# Reading the interface of a minibinder with a DUF2116 family protein

The surface this binder covers is mostly helical, with a stretch of strand and adjoining loops along one side. It mixes aromatic and aliphatic side chains with aspartates and arginines. It belongs to a DUF2116 family Zn-ribbon domain-containing protein from Sphingomonadales, and the sequence here may be just one domain of it.

Target: MQEVRLFRLVKPLPPCNQCGKPTANLKSRVCEECKKERAARAVTTDRQLFTAVRALPHMAITKKEGEYRVTFRLASIVEADQGRHDADWHRDHAERVAYYTDDRDDALGSAKSLSDNMVRVMARLAEQGASQ

Starting minibinder, 94 residues: SREELEREFERMVQDAFPNPPEFYHRRRLYLVDTRIRVRIDDDGRIHVSVSLDGPGLTEEAVDQLTLIMAYAIYLLLGSYGPLTISFSARSRPQ

Predicted structure:
């Protein structure tokens, strides 16, 4: 009965969608460690959510009729456009990428993702200006 | 040269989207391989082609990612001339 152990251990586990470590959670593809981290980081009130989002670079959040609206701060949009357009133009384009959700954890995760992207874009724009 | 500028524009965009970027959407993290191609035509119009390829991409996730990428590309390249941005996506089996 010993041969079964060796041959049944060979199948590689898929990587976690969040951290890349092997995981046996074949449906979710998120390892137990990352699941625990997500649960521990869940926001439970609107006050917690708004505080966390407003602390992120470039991000703003509002709530209307049970729905969160995650957007870039207008001042950041204007700065990134480098004065090429007026505020109405910037407001329209920022609305096009605005993210709507009724889920607080989704709102926070999405805000972090948008914030990271704008940080990279603005860093790149600053490099352009410095090399002139 | 035009070719050198096309390569520089590709680099500028790609640096804003590390490859493969981790894209968070609806409480899920997607790994998306991006490929940027830039062509500047004789009229000075900048054509940006974005190819997205990743496991388990949903239509909704691709739609949101393309909106985010299009805005970022506009911010990075929009001052150099009129833009045309095209997206294509392939969802690989998980």
């Amino acid at each position: 009965m010993q041969e079964v152990r060796l041959f049944r251990l060979v199948k590689p586990l898929p990587p976690c969608n969040q951290c890349g470590k092997p995981t046996a959670n074949l449906k979710s593809r998120v390892c137990e460690e990352c699941k625990k981290e997500r649960a521990a980081r869940a926001v439970t009130t609107d006050r917690q959510l708004f505080t966390a989002v407003r602390a992120l670079p470039h991000m703003a959040i509002t709530k209307k009729e049970g729905e969160y609206r995650v957007t870039f701060r207008l001042a950041s949009i204007v700065e990134a456009d480098q004065g090429r357009h007026d505020a109405d133009w910037h407001r329209d384009h920022a609305e096009r990428v605005a993210y709507y959700t009724d889920d607080r954890d989704d709102a926070l995760g999405s805000a972090k993702s948008l914030s990271d992207n704008m940080v990279r874009v603005m860093a790149r724009l600053a490099e352009q200006g410095a090399s002139q | 040269s035009r070719e050198e500028l096309e390569r520089e524009f590709e680099r500028m965009v790609q640096d804003a989207f590390p490859n493969p970027p981790e894209f968070y959407h609806r409480r899920r993290l997607y790994l998306v391989d991006t490929r940027i191609r830039v062509r500047i035509d004789d009229d000075g119009r900048i054509h940006v082609s974005v190819s997205l390829d990743g496991p388990g991409l949903t239509e909704e996730a691709v739609d949101q990612l393309t909106l985010i990428m299009a805005y970022a590309i506009y911010l990075l390249l929009g001052s150099y001339g009129p833009l045309t941005i095209s997206f294509s996506a392939r969802s690989r089996p998980q």

Every structure and binding effect described here is computed, and none is measured.

At the start, the binder's second helix lays Q64, I68, Y71, Y74, L75, L76 and S79 across the target's helical face. Its first helix reaches target R124 and Q128, while binder Y24, R26 and R27 meet the region from target Y99 to S110. Each step makes substitutions in the baseline, meaning the best design so far, and is judged against it.

## 1. M12Y/Y74W

If M12Y/Y74W goes ahead, the baseline is predicted to remain the better binder. Binder Y74 hydrogen-bonds to target D81 and H85 and packs against H85 and W89. Tryptophan lacks that hydroxyl and finds no stable contact, and nearby binder L75 loses target M118. Binder Y12 keeps target Q128 and adds R124, so the disturbance around position 74 looks the likelier cost. The starting design stays.

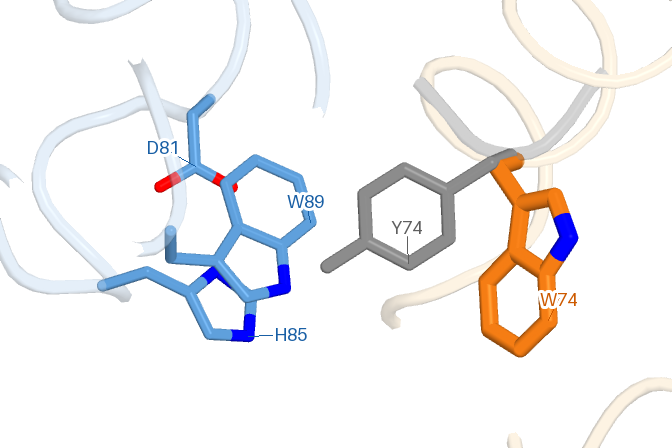
Binder Y74W with target D81, H85 and W89; the old side chain is gray, the new one orange and the target's residues blue. Dashes in these pictures mark polar contacts in a single prediction; some don't hold up in repeat predictions, and the text doesn't count them.

## 2. D15R/L75K

With D15R/L75K, the binder's predicted hold on the target loosens sharply. No reliable pose emerges, so we can only reason from the old contacts. Binder D15 forms a salt bridge with target R124, which arginine would be expected to repel. Binder L75 sits against target A80, D81, M118 and V121, a largely nonpolar spot for a lysine. Either could be responsible, and both are dropped.

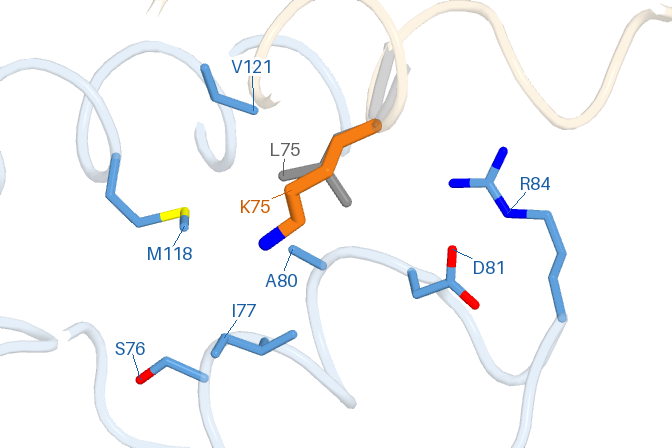
Binder L75K laid onto the earlier design's pose, with target I77, A80, D81, R84, M118 and V121.

## 3. M12S/P18W/Y74I

M12S/P18W/Y74I is predicted to be strongly affinity-reducing, and the variant cannot be placed with confidence. In the baseline, binder M12 rests on target Q128, binder P18 on target R120, and binder Y74 reaches target D81 and H85. Serine shortens the first, tryptophan swaps a rigid loop residue for a bulky one, and isoleucine offers those polar partners no hydrogen bond. We cannot apportion the loss, and none is kept.

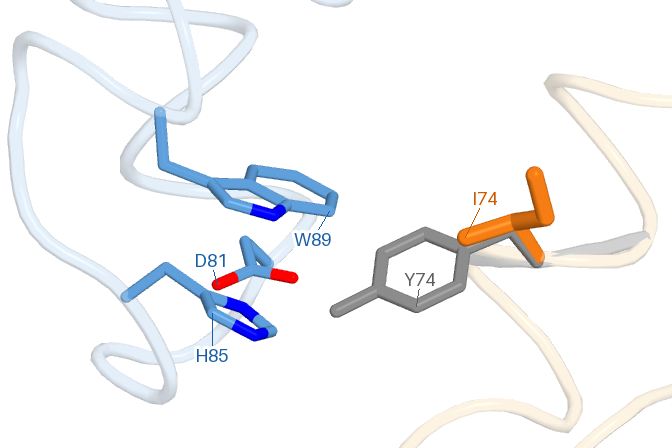
Binder Y74I laid onto the earlier design's pose, with target D81, H85 and W89.

## 4. E8R/A72L

The E8R/A72L change is predicted to help binding. Binder A72 only grazes target N117 and V121, whereas leucine packs against both and reaches target F72 and M118, although binder L75 gives up V121. Binder position 8 has no steady contact before or after. Better filling of a nonpolar patch is the natural inference, though the substitutions are not tested apart. Both enter the new baseline.

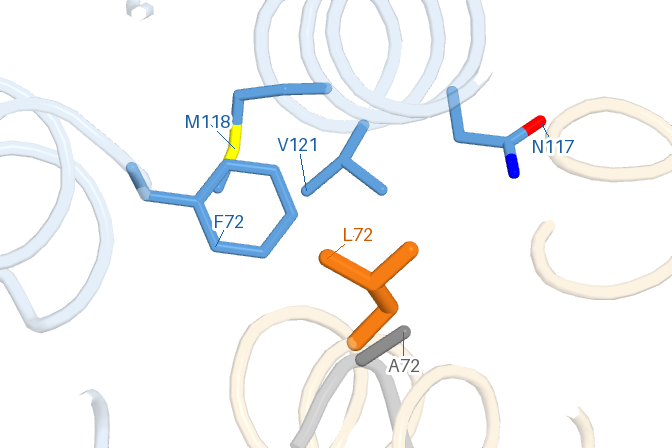
Binder A72L with target F72, N117, M118 and V121.

## 5. D15E/Y74D

If D15E/Y74D goes ahead, it is expected to roughly match the baseline. Binder E15 makes a salt bridge with target R124 but comes close to the like charge of target E127. Binder D74 trades the tyrosine's hydrogen bonds for a salt bridge and a backbone hydrogen bond with target R84, while sitting near acidic target D81. Attraction and repulsion may cancel at each site. The baseline stands, but the ring at 74 is evidently replaceable.

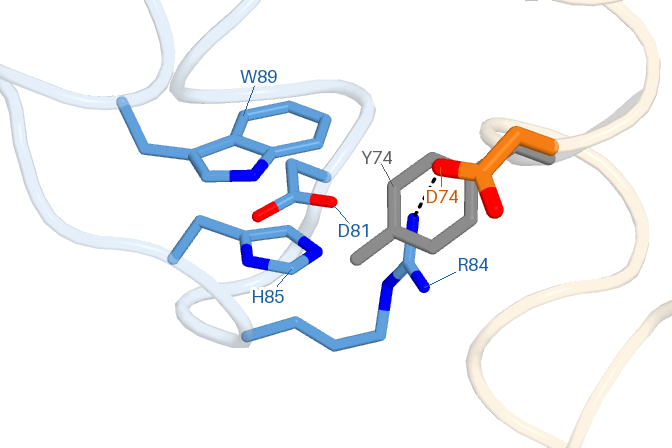
Binder Y74D with target D81, R84, H85 and W89.

## 6. H25Q/R28K/Y74K

With H25Q/R28K/Y74K, the modelled hold loosens. Binder K74 loses the tyrosine's contacts and forms no salt bridge with target D81, perhaps because target R84 is also close. Binder positions 25 and 28 lose only marginal contacts. The pose shifts, with the binder's first helix gaining backbone hydrogen bonds to target N117 and R120 while binder R26 loses its bonds to target Y99. The set is discarded.

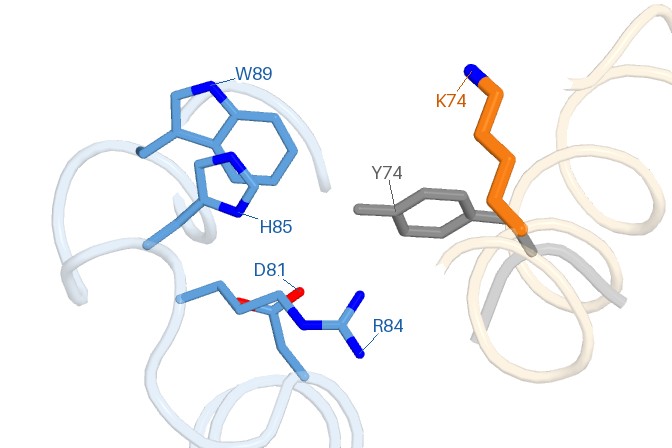
Binder Y74K with target D81, R84, H85 and W89.

## 7. Y24N/L67W

Y24N/L67W comes out as affinity-reducing in the prediction. Binder Y24 lies over target D106, G109 and S110, where glycine and serine leave room for a flat ring. Asparagine abandons that patch and merely brushes target Q18. Binder W67 turns a light touch into packing on target R96, but the pose moves and binder R26 comes off target Y99. Neither substitution is retained.

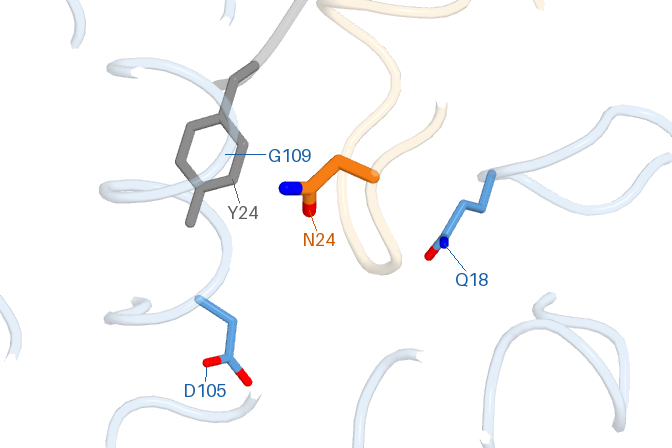
Binder Y24N, the old binder laid onto the new pose, with target Q18, D105 and G109.

## 8. M12I/R28Q

The M12I/R28Q change is predicted to be about neutral for binding. Binder I12 packs on target Q128 as methionine does, and binder Q28 loses only a glancing contact with target N17. Binder R27 also stops packing on target D103, at no evident cost. Positions 12 and 28 appear to have some latitude, and the baseline is unchanged.

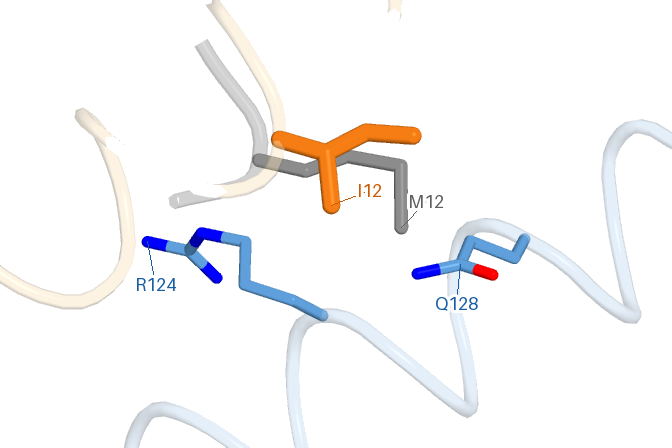
Binder M12I with target R124 and Q128.

## 9. Y24N/S79A

If Y24N/S79A goes ahead, the baseline is expected to be the better binder, so it stays. Binder A79 packs on target R84 just as serine does, but binder N24 has no lasting contact and the pose shifts. Y24N now accompanies a predicted loss with different partners, which strengthens the inference that the ring helps seat this side of the binder.

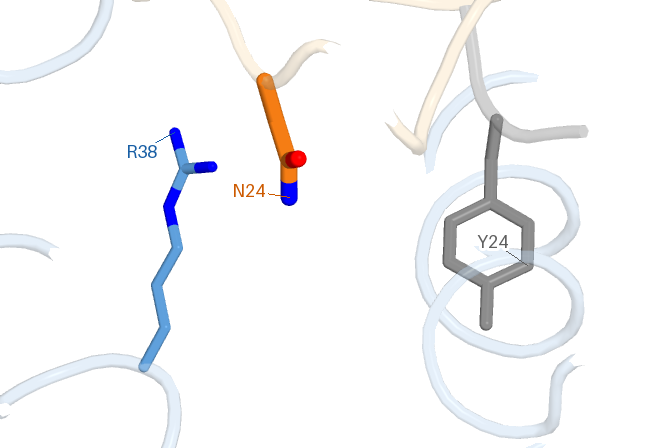
Binder Y24N, the old binder laid onto the new pose, with target R38.

## 10. Y24Q/Y71L/L75K

With Y24Q/Y71L/L75K, the predicted hold loosens greatly, and no trustworthy pose remains. Besides removing the ring at binder 24, this replaces binder Y71, which spans target F72, I77, H93 and V97, with a shorter side chain. It also puts a charge where binder L75 meets target A80 and M118. L75K again accompanies a severe loss, though never alone. All three are dropped.

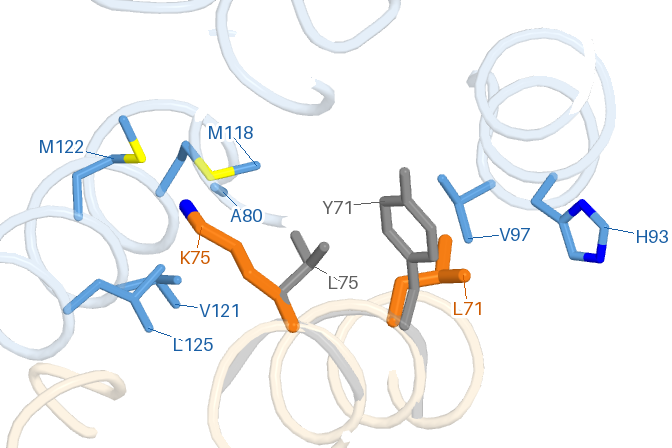
Binder L75K and Y71L laid onto the earlier design's pose, with target A80, H93, V97, M118, V121, M122 and L125.

## 11. A16W/L76M

A16W/L76M is computed to be strongly affinity-reducing. Binder W16 actually gains contacts over alanine, packing on target N117, R120 and V121 and hydrogen-bonding to the N117 backbone. Binder M76 keeps target V121 and R124 but loses L125, and binder L72 loses target M118. The tryptophan may crowd the helices, but the contacts do not explain so large a drop. The baseline is retained.

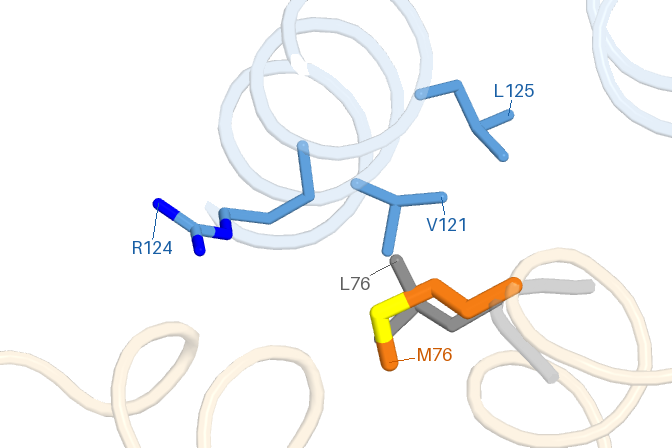
Binder L76M with target V121, R124 and L125.

## 12. A16Q/R26L/S79Q

The A16Q/R26L/S79Q change is predicted to hurt binding badly, leaving no dependable pose. Binder R26 hydrogen-bonds to target Y99 and the Y100 backbone and forms a salt bridge with target D106. A leucine side chain can do none of this, making it the obvious suspect. However, the glutamines also add bulk, at binder 16 near target V121 and at binder 79 against target R84. None is carried forward.

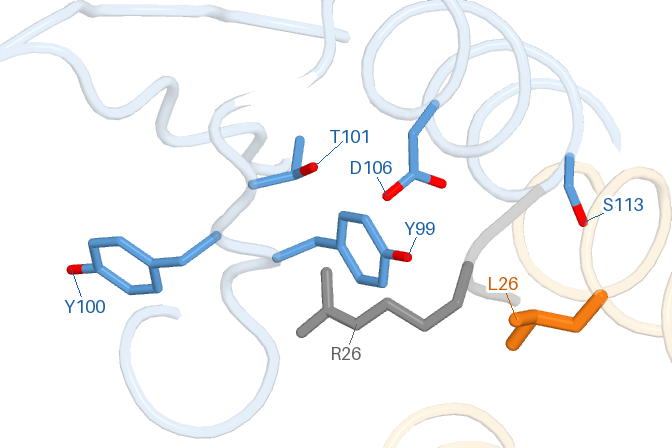
Binder R26L laid onto the earlier design's pose, with target Y99, Y100, T101, D106 and S113.

## 13. I68V/Y80V

If I68V/Y80V goes ahead, the baseline is predicted to be about matched. Binder V68 keeps target L114 and adds V97, so a smaller branched side chain seems adequate here. Binder V80 gives up the tyrosine's hydrogen bond and most of its packing with target Q128, suggesting that this contact is dispensable or offset elsewhere. The baseline does not change.

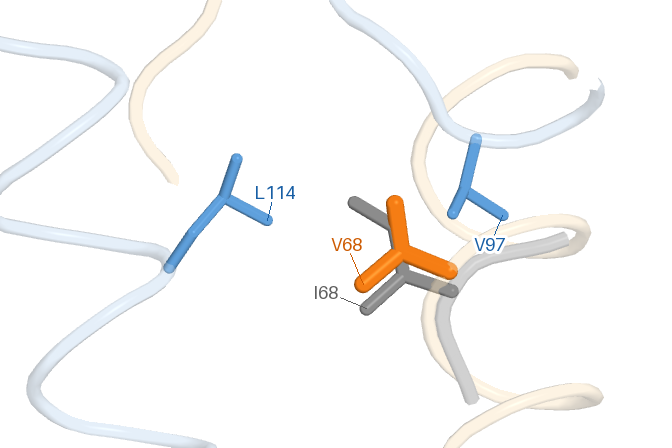
Binder I68V with target V97 and L114.

## 14. F17R/L72S/L76I

With F17R/L72S/L76I, the modelled hold is essentially unchanged, and the baseline stays. Binder S72 exchanges leucine's packing for a hydrogen bond to target N117, and binder I76 exchanges its packing for a backbone hydrogen bond to target Q128. Binder R17 packs on target R120 and makes a backbone hydrogen bond with it, despite their like charges. Binder Y71 picks up target M118. These gains may compensate, so leucine is not the only workable choice at 72.

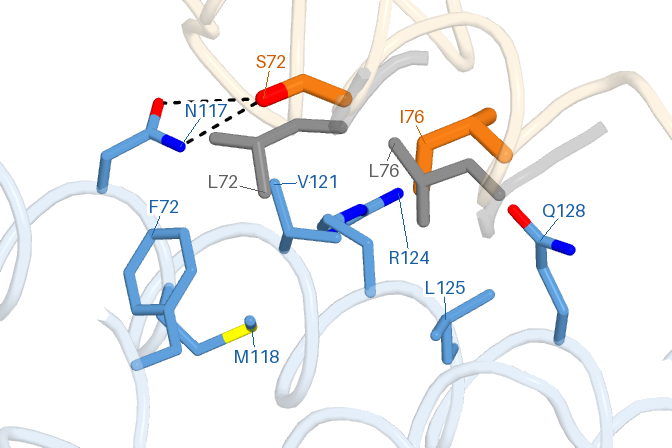
Binder L76I and L72S with target F72, N117, M118, V121, R124, L125 and Q128.

## 15. R27L/I68M/Q94M

R27L/I68M/Q94M is predicted to be strongly affinity-reducing. Binder R27 has a salt bridge with target D103 and a backbone hydrogen bond with target D106. Leucine packs on target N17 instead, the pose shifts, and binder R26 loses backbone hydrogen bonds too. Binder M68 still meets target L114, and binder M94 only skims target P15 and R29. Losing the charge beside the aspartates is the likeliest cause, and the set is dropped.

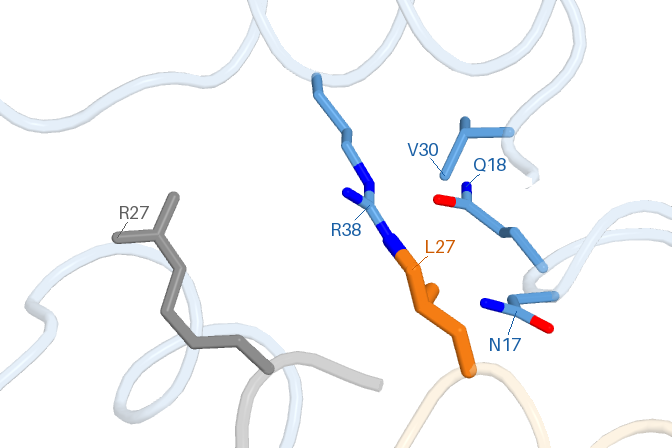
Binder R27L, the old binder laid onto the new pose, with target N17, Q18, V30 and R38.

## 16. P21Y/Y74S/L75I

The P21Y/Y74S/L75I change is predicted to help binding. Binder P21 has no steady contact, whereas tyrosine packs on target N117 and hydrogen-bonds to it. Binder S74 gives up the bonds to target D81 and H85 but still touches W89. Binder I75 leaves target A80 and D81 for W89, H90 and V121, keeping M118. The pose shifts, and binder Y71 also reaches target W89. A small residue at 74 may let the helix settle differently, but no substitution can take the credit alone. All three join the baseline.

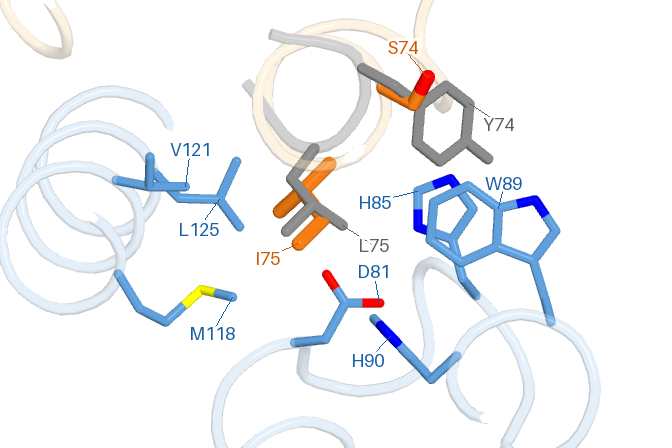
Binder L75I and Y74S with target D81, H85, W89, H90, M118, V121 and L125.

## 17. S1G/E3R/S88T

If S1G/E3R/S88T goes ahead, the baseline is expected to be roughly matched. Binder positions 1 and 3, at the N-terminal end, and 88, in the fourth strand, make no stable contact with the target before or after. That fits the lack of effect, and the substitutions are not adopted.

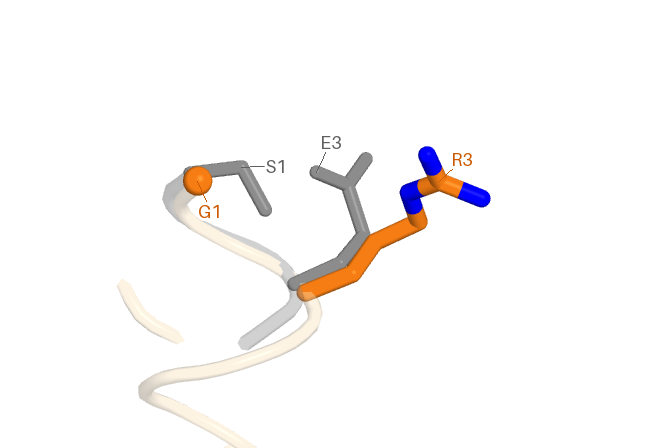
Binder S1G and E3R, with no target residue close enough to be drawn.

## What the target wants from a binder

The best design is that of step 16, carrying E8R/P21Y/A72L/Y74S/L75I. It has a confidently modelled interface and is predicted to bind far better than the start.

Final design: SREELERRFERMVQDAFPNPYEFYHRRRLYLVDTRIRVRIDDDGRIHVSVSLDGPGLTEEAVDQLTLIMAYLISILLGSYGPLTISFSARSRPQ

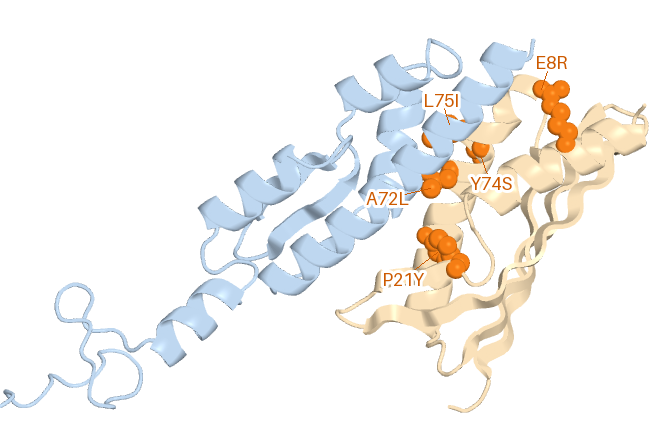
The whole final complex, target pale blue and binder pale orange, with the side chains that differ from the start as orange spheres.

Since substitutions always come in groups, preferences at single positions are inferences. The predictions favor a largely nonpolar face on the binder's second helix. That means isoleucine or valine at 68 against target V97 and L114, tyrosine at 71 among target F72, W89, H90 and H93, and aliphatic residues at 72, 75 and 76 over target M118 and V121. Serine at 72 is tolerated alongside other changes. Binder position 74 accepts serine, aspartate or tyrosine, while tryptophan, isoleucine and lysine appear only in designs predicted to be weaker.

Around that core, the predictions favor arginines at binder 26 and 27 facing target D106 and D103, and an acid at binder 15 facing target R124. They also favor tyrosines at binder 24, over target G109 and S110, and at binder 21, against target N117.

They argue against lysine at binder 75, leucine in place of either loop arginine, an amide in place of binder Y24, and larger side chains at binder 16, where even added contacts come with weaker predicted binding.